# Engineering an antibody against a Pseudofrankia transposase-like protein

A methionine sits on one face of a short helix, its greasy side chain beside an isoleucine and flanked by aspartates. It marks the site studied here on the target, a transposase IS200-like domain-containing protein from an unclassified Pseudofrankia. The binder was an antibody Fv, with residues numbered sequentially along each chain. All structures and binding effects were computed with a model, and none was measured.

Target sequence: MAGGVWVLIGRADRLLAGSGRPETSVEDYRRVWAAFGRFCDRVGVVEPVPDHIAMFLIDDGADVRALTAWQRFKRRAVTCLFAIDETGVFPGPVRTKKQSGVPAQFAGEFGLRSA

Starting design: VH: DVQLQESGPSLVKPSQTLSLTCSVTGDSVANNIWSWIRKFPGNRLEYMGFVNKNGHTHYNPSLKSRISITRDTSKNQYYLDLNSVTTEDTATYYCANWYLEYWGQGTLVTVSA VL: DIVLTQSPATLSVTPGNSVSLSCRASQSINNILHWYQQKSHESPRLLIKYANQLQSGIPSRFSGSGSGTDFTLSINSVETEDFGMYFCQQLSPFLATFGGGTKLEIK

Structure prediction before any mutation:
Amino acid sequence: MAGGVWVLIGRADRLLAGSGRPETSVEDYRRVWAAFGRFCDRVGVVEPVPDHIAMFLIDDGADVRALTAWQRFKRRAVTCLFAIDETGVFPGPVRTKKQSGVPAQFAGEFGLRSA
Amino acid sequence: DVQLQESGPSLVKPSQTLSLTCSVTGDSVANNIWSWIRKFPGNRLEYMGFVNKNGHTHYNPSLKSRISITRDTSKNQYYLDLNSVTTEDTATYYCANWYLEYWGQGTLVTVSA
Amino acid sequence: DIVLTQSPATLSVTPGNSVSLSCRASQSINNILHWYQQKSHESPRLLIKYANQLQSGIPSRFSGSGSGTDFTLSINSVETEDFGMYFCQQLSPFLATFGGGTKLEIK
């Protein structure tokens, strides 16, 4: 994540503003991204990687085996941040074969895998 | 300044439950994620598990049937219970935060008849 | 499980000389690799986070490098207080694991 997490959040916010999403959705993304940025600052992460999504959620009190709807939104919102970093575009909301290209490495659950 | 202090017995008999307490000062147990780690003779470190801010736990699979981590936020303490111990559980036990930045001083527990 | 292999197991050095300690991961862990020092009768002390981020209060003679699977802790001009055990550690959200350690001892 070049330039650090706050630079990426700034880019993502500009793309989000142009996305046509409802204002309540826009504010939810902004709230989660700000919380993620503060998490990165608190734990000393300058250039986060996708593994930090799970750390962020667990640090916030999640049971990763039983996420709430809000915690699933948090996961999606930070995943979008990494997808924007990779692709330069905000992932689309459509869930068909032709949906916006979220790269496979960012589309899964937490980035954790059992050995 | 966060400080952690382990307490509990130094000697436990085989087949019994090893029970340790971590007392936390300088932070609230309710506000963070807390871990147990042990160091065996021969300097091998093993992460045992954690309890998160909502009381949810995650355990090392090698210990899952025997381990319990609990907390008492009113006493600002969290606990380790390890059931059915053997001499192979002899180790120095540490409490620490989840990020392993703050460690207790460690307590040696010997499992012996 | 991610296995961290540290080498050498023991490293003898005369104070004033420089050393490098190796940690190798069984699969890529990106930069999520931390280094600890543990002296006799003390708790582990965090030296470096995320492969190369020197922690506050740690002398600048310590540095870290690497990413993916191969990581190095370097100590320029070893001082007598540096002798002890050194561990690498990866932080998985569910299961942290540690290397077997390198004992740094006086030659």

In the starting model, heavy W98 lay against target M55, I58 and D59, and heavy Y99 reached across target V43, M55 and D59. Heavy CDR-H2 followed the target loop from G61 to R65, while the light chain covered the loop around G44 and part of the helix. This design served as the first lead.

## Heavy F50P/Y99H

Heavy F50 rested against target I58, while heavy Y99 touched target V43 and M55 and hydrogen-bonded to D59. They became proline and histidine, respectively.

I would call F50P/Y99H a loser by a wide margin in predicted binding. The model found no reliable pose. Proline may have distorted its strand, or histidine may have fallen short of target D59.

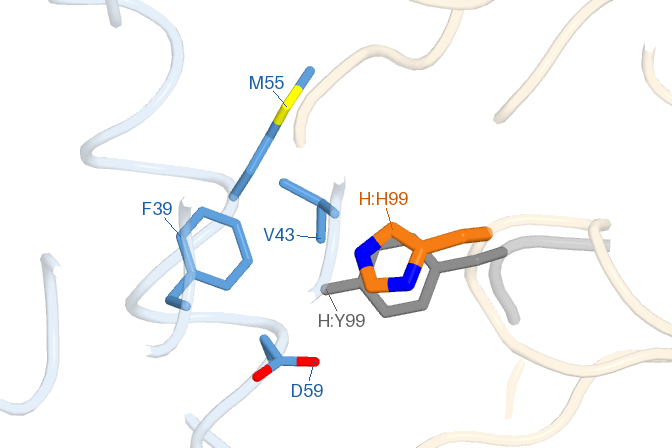
Heavy Y99H, with the old side chain in gray, the new one in orange, and target F39, V43, M55 and D59 in blue. Each close-up shows one of several predicted models, with close polar atoms joined by dashes; a bond that most other predictions lack is treated as absent in the text.

## Heavy I33F/light Y50F

Phenylalanine replaced both heavy I33, which contacted target I58 and D59, and light Y50, which lay over target G44 and V45.

This variant's modelled binding was far weaker than that of the current lead. Its placement was uncertain, so crowding at heavy 33 and loss of the hydroxyl at light 50 remained only possible causes.

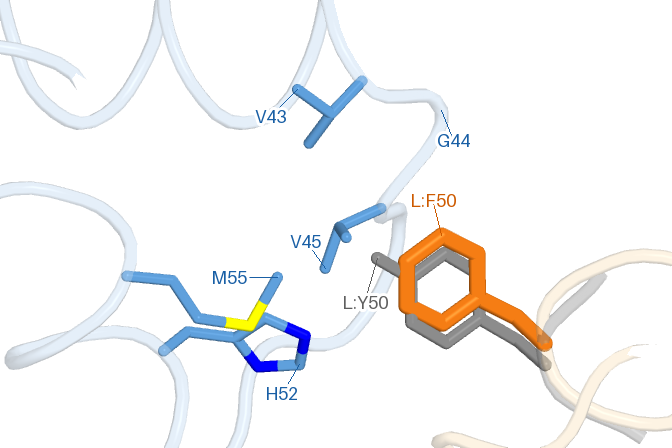
Light Y50F, overlaid on the earlier design's pose, near target G44 and V45.

## Heavy W98V/light L91F

Heavy W98, spanning target M55, I58 and D59, became valine. Light L91, another neighbor of target M55, became phenylalanine.

Set against the current lead, the predicted affinity came out far behind, and no dependable complex emerged. A short, branched valine probably could not cover the helix as a ring did, although the added bulk at light 91 may also have interfered.

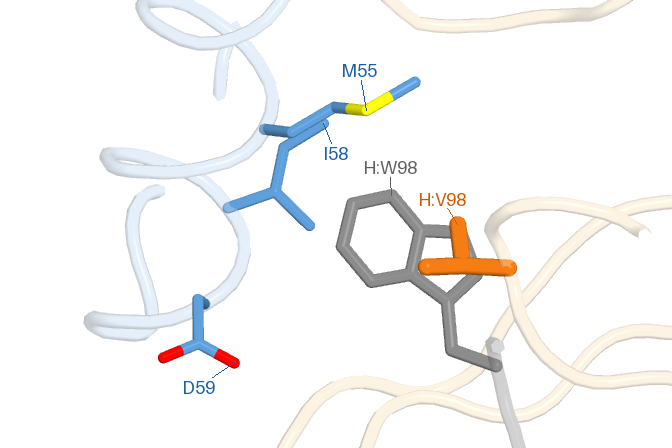
Heavy W98V beside target M55, I58 and D59.

## Heavy N52H/light P93S

Histidine replaced heavy N52, which hydrogen-bonded to the backbone of target G61 and A62. Serine replaced light P93, which sat against target A54 and M55.

Together these mutations lowered the computed affinity. The new contacts could not be assigned. Histidine may have fitted the target backbone less well than a compact amide, and serine may have loosened CDR-L3.

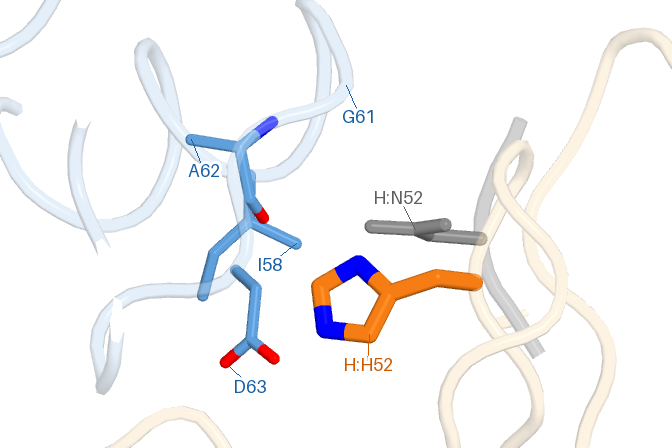
Heavy N52H with target I58, G61, A62 and D63.

## Heavy K53H/light Y50M

Heavy K53, hydrogen-bonded to the backbone of target D59, became histidine. Light Y50 exchanged its ring over target G44 and V45 for methionine.

Assessed against the target, this variant showed a predicted loss in affinity. No trustworthy pose was available to explain it. Glycine leaves its backbone exposed, however, and a flat ring may cover that surface better than a flexible chain.

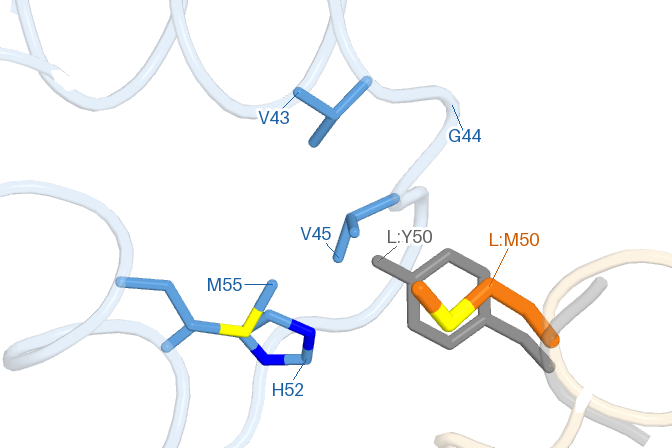
Light Y50M, superposed on the earlier design's pose, near target G44 and V45.

## Light N30D/F94L

Light N30, which only grazed target V49 and D51, became aspartate. Light F94, in contact with target I58 and V64, became leucine.

I would call N30D/F94L neutral for predicted binding, and it was not kept. Light D30 settled against target V49, and light L94 retained target V64. A smaller hydrophobic side chain apparently sufficed at light 94, unless the two effects cancelled.

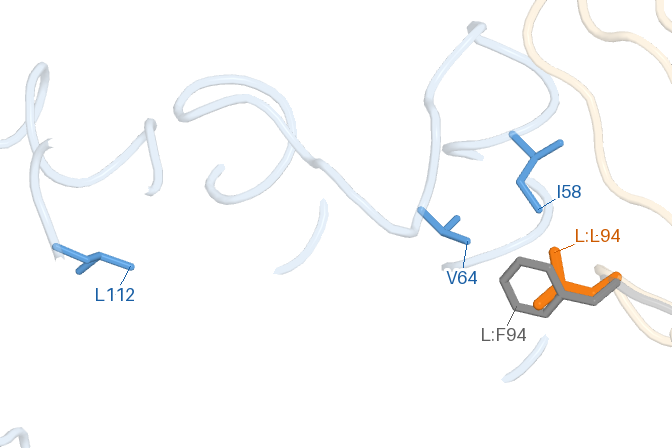
Light F94L with target I58, V64 and L112.

## Heavy H56F/light N30H

Heavy H56, lying against target D63, became phenylalanine. Light N30, at the fringe of target V49 and D51, became histidine.

The modelled binding of this variant was stronger, and it became the current lead. Heavy F56 still met target D63, and light H30 now rested on target V49. Elsewhere, light P93 lost target M55 and light F94 lost target I58. The new rings may have covered the two edges of the site better, but neither could be credited alone.

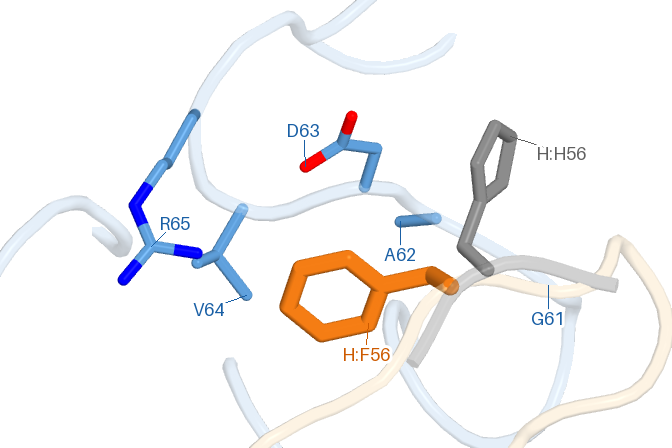
Heavy H56F beside the target loop from G61 to R65.

## Heavy Y99R/light Q53N

Arginine replaced heavy Y99, the partner of target V43, M55 and D59. Light Q53, hydrogen-bonded to the backbone of target G44, was shortened to asparagine.

The computed affinity fell far behind that of the current lead, and the model could not settle on a complex. Arginine might have been expected to pair with target D59, but charge perhaps could not replace the fit of tyrosine. The shorter amide may also have missed target G44.

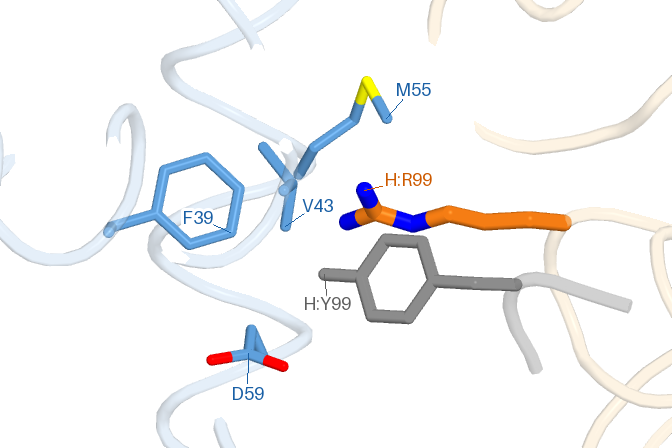
Heavy Y99R with target F39, V43, M55 and D59.

## Light I32R/F94I

Light I32, touching target V49 and H52, became arginine. Light F94, which in this lead met target V64, F110 and R113, became isoleucine.

These mutations left the predicted affinity about unchanged and were not carried forward. Light R32 kept target H52 and formed a salt bridge with D51. Light I94 met target I58, while light P93 lost target A54. An exposed salt bridge often barely repays the cost of removing water from its charges, which may have applied here.

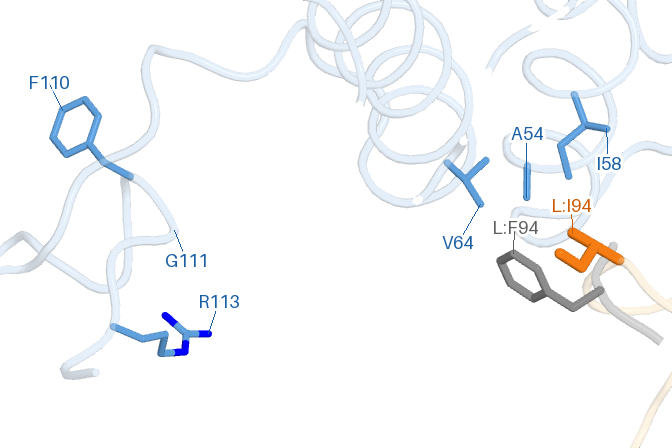
Light F94I among target I58, V64, F110 and R113.

## Heavy N54G/W98Y

Heavy N54, which touched target G61 and hydrogen-bonded to its backbone, became glycine. Heavy W98, over target M55, I58 and D59, became tyrosine.

This variant showed a large predicted gain in affinity, and both mutations entered the current lead. Yet heavy G54 only brushed target G61, and heavy Y98 made slight contact with target M55 and I58. Heavy N52 traded its backbone hydrogen bond to target G61 for one to I58, while light P93 and F94 regained target M55 and I58, respectively.

The mutated residues' own contacts did not explain the gain. Smaller side chains may have let their neighbors seat better, with tyrosine preserving a ring that valine had lacked.

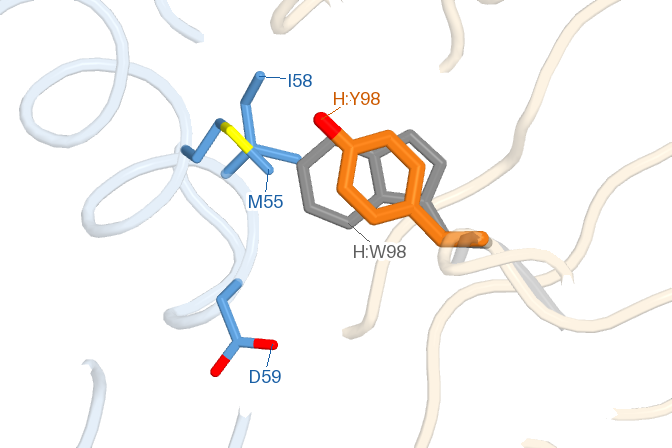
Heavy W98Y beside target M55, I58 and D59.

## Light Y50F/F94Y

One mutation removed the hydroxyl from light Y50, over target G44 and V45. The other added a hydroxyl to light F94, against target I58 and V64.

I would call this pair a loser in predicted binding. Both rings kept their partners, so the contacts offered no explanation. The hydroxyl may have been useful at light 50, or costly beside the hydrophobic partners of light 94.

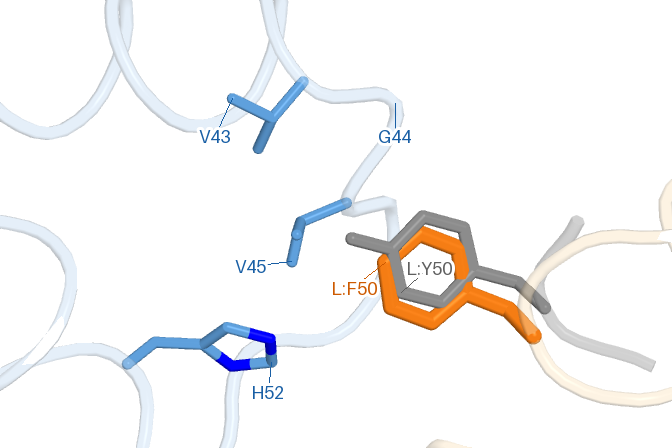
Light Y50F with target V43, G44, V45 and H52.

## Heavy Y99R/light F94L

Heavy Y99, now touching target V43 and hydrogen-bonding to D59, became arginine. Light F94, against target I58 and V64, became leucine.

This variant's computed binding was weaker than that of the current lead. Heavy R99 kept target V43 but made no bond to D59, and light L94 only skimmed its partners. Because F94L had been tolerated in an earlier pairing, loss of the tyrosine was the likelier cause.

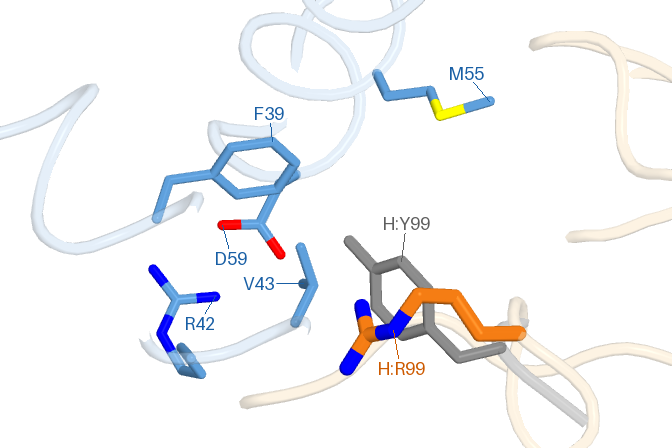
Heavy Y99R among target F39, R42, V43, M55 and D59.

## Heavy I33P/light L91Q

Proline replaced heavy I33, which contacted target I58 and D59. Glutamine replaced light L91, which leaned on target M55.

The predicted affinity came out ahead, making this variant the current lead. Heavy P33 scarcely reached target D59, while light Q91 kept target M55. Heavy N52 added packing against target I58. Heavy K53 left target D59 and the like-charged R42 to form a salt bridge with target D60. This more favorable arrangement of charges plausibly helped, although it could not be traced to either mutation alone.

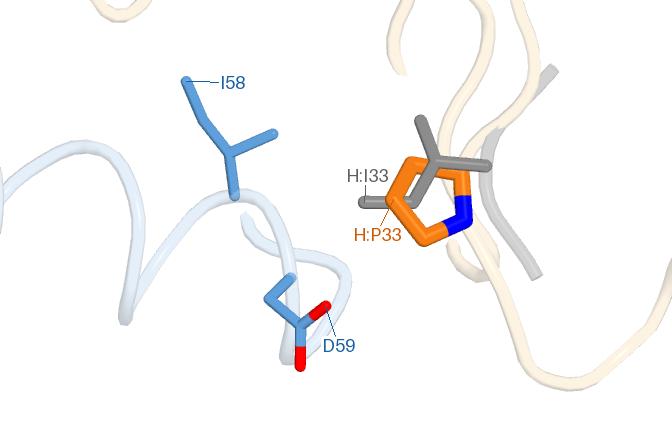
Heavy I33P beside target I58 and D59.

## Heavy N52L/light Y50K

Heavy N52 touched target I58 and G61 and hydrogen-bonded to the backbone of I58 and A62. It became leucine, while light Y50, over target G44 and V45, became lysine.

The effect was a steep drop in modelled affinity, with no convincing pose. Leucine resembles asparagine in size, but its side chain cannot hydrogen-bond, so it may have left target backbone groups unsatisfied. Lysine also removed the ring at light 50.

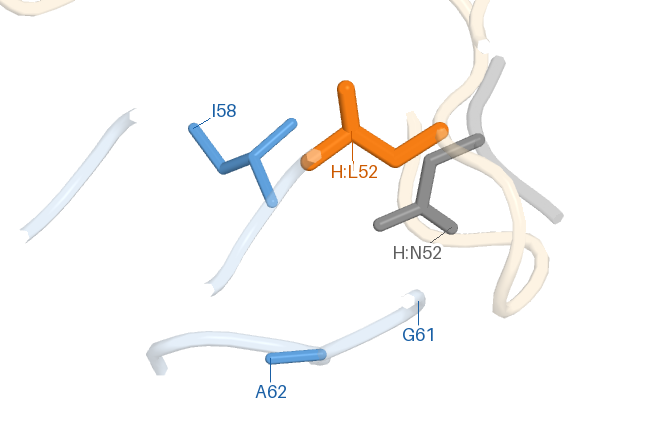
Heavy N52L, placed on the earlier design's pose, with target I58, G61 and A62.

## Light S92F/P93L

Light S92, in marginal contact with target D51, became phenylalanine. Light P93, nestled against target D51, A54 and M55, became leucine.

Assessed against the target, the variant showed a large predicted loss in affinity. Light F92 found no consistent partner, and light L93 met target R113 instead of the helix. The compact, rigid proline had probably helped hold CDR-L3 against that helix.

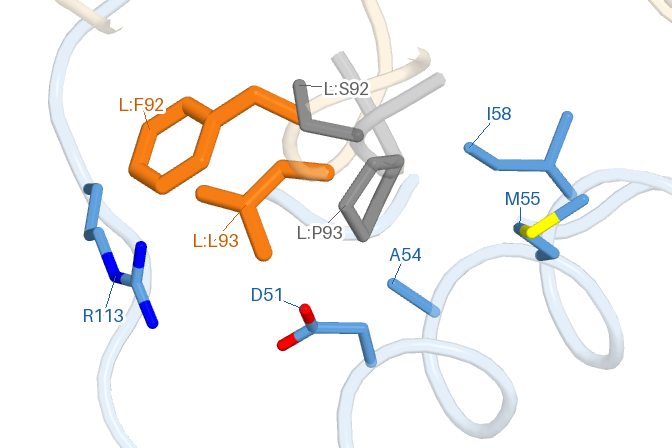
Light S92F/P93L with target D51, A54, M55, I58 and R113.

## Light H30E/K49M

Light H30, on target V49, became glutamate. Light K49, a framework residue hydrogen-bonded to the backbone of target V43, became methionine.

I would call H30E/K49M a loser by a long way in computed binding. Light E30 still touched target V49, but light M49 lost the hydrogen bond and hardly reached target V43. That bond may have mattered most, since an acid at light 30 had been tolerated in N30D/F94L, though removing the histidine could also have contributed.

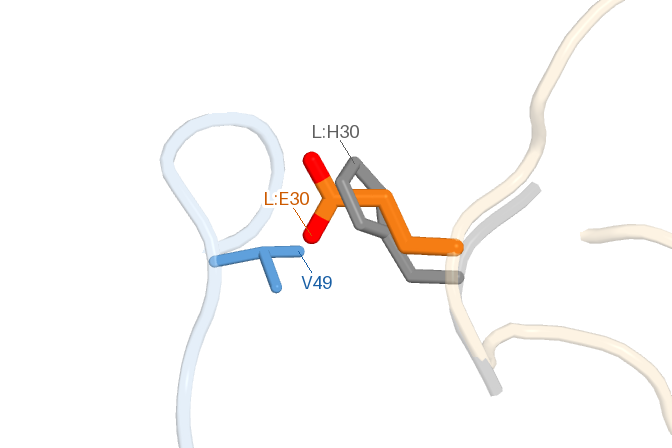
Light H30E beside target V49.

## Light S92M/P93L

Methionine replaced light S92 at the edge of target D51, and leucine replaced light P93 against target D51, A54 and M55.

Binding of this variant was predicted to be far weaker than that of the current lead. Light M92 reached target D51, but light L93 had no stable contact, and heavy F56 lost target V64. P93L had now accompanied two large losses and was the chief suspect, although both variants also enlarged light 92.

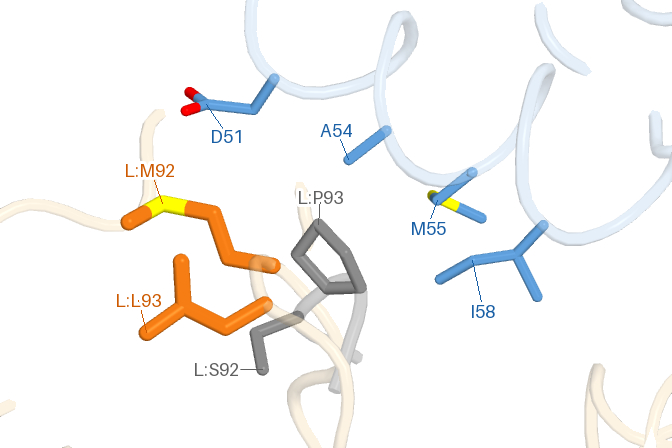
Light S92M/P93L with target D51, A54, M55 and I58.

## Heavy F50I/Y99A

Heavy F50, against target I58, became isoleucine. Heavy Y99, which in this lead touched target F39 and V43 and hydrogen-bonded to D59, became alanine.

The expected affinity came out far behind that of the current lead. Heavy I50 only grazed target I58, heavy A99 made no lasting contact, and heavy F56 lost target V64. Removing both rings probably left the center of the interface poorly filled.

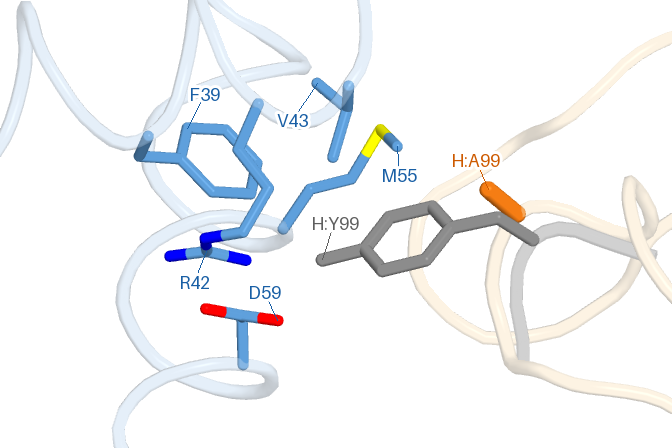
Heavy Y99A among target F39, R42, V43, M55 and D59.

## Heavy I33P/N54G/H56F/W98Y and light N30H/L91Q

The best design overall carried these six mutations. Its predicted binding was far better than that of the starting design, and its interface was modelled with confidence.

Final design: VH: DVQLQESGPSLVKPSQTLSLTCSVTGDSVANNPWSWIRKFPGNRLEYMGFVNKGGFTHYNPSLKSRISITRDTSKNQYYLDLNSVTTEDTATYYCANYYLEYWGQGTLVTVSA VL: DIVLTQSPATLSVTPGNSVSLSCRASQSIHNILHWYQQKSHESPRLLIKYANQLQSGIPSRFSGSGSGTDFTLSINSVETEDFGMYFCQQQSPFLATFGGGTKLEIK

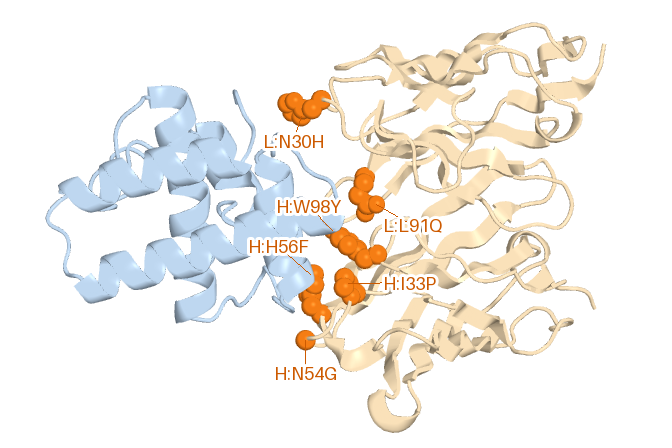
The final complex, with the target in pale blue, the binder in pale orange and side chains that differ from the start as orange spheres.

Because mutations came in pairs, the preferences of single positions remained inferences. At the center, the predictions favored covering target M55 and I58 without excess bulk. Heavy F50 and Y98 supplied rings, light Q91 and P93 lay against the methionine, and proline suited heavy 33. Heavy 99 favored tyrosine, which could pack against target F39 and V43 while hydrogen-bonding to D59.

Around this center, the predictions favored side chains that could bond to exposed target backbone: asparagine at heavy 52, lysine at light 49 and glutamine at light 53. Heavy K53 paired with target D60, next to a glycine at heavy 54. The target's flanking loops were covered by rings, namely light Y50 over G44 and V45, light H30 on V49 and heavy F56 along A62 to V64. Light 32 and 94 appeared more permissive, the latter accepting leucine or isoleucine in some pairings.

The changes to avoid, on these predictions, were replacing heavy F50, N52 or Y99, or light K49, Y50 or P93. Added bulk at heavy 33, light 91 or light 92 and loss of the ring at heavy 98 also appeared only in variants predicted to bind far more weakly.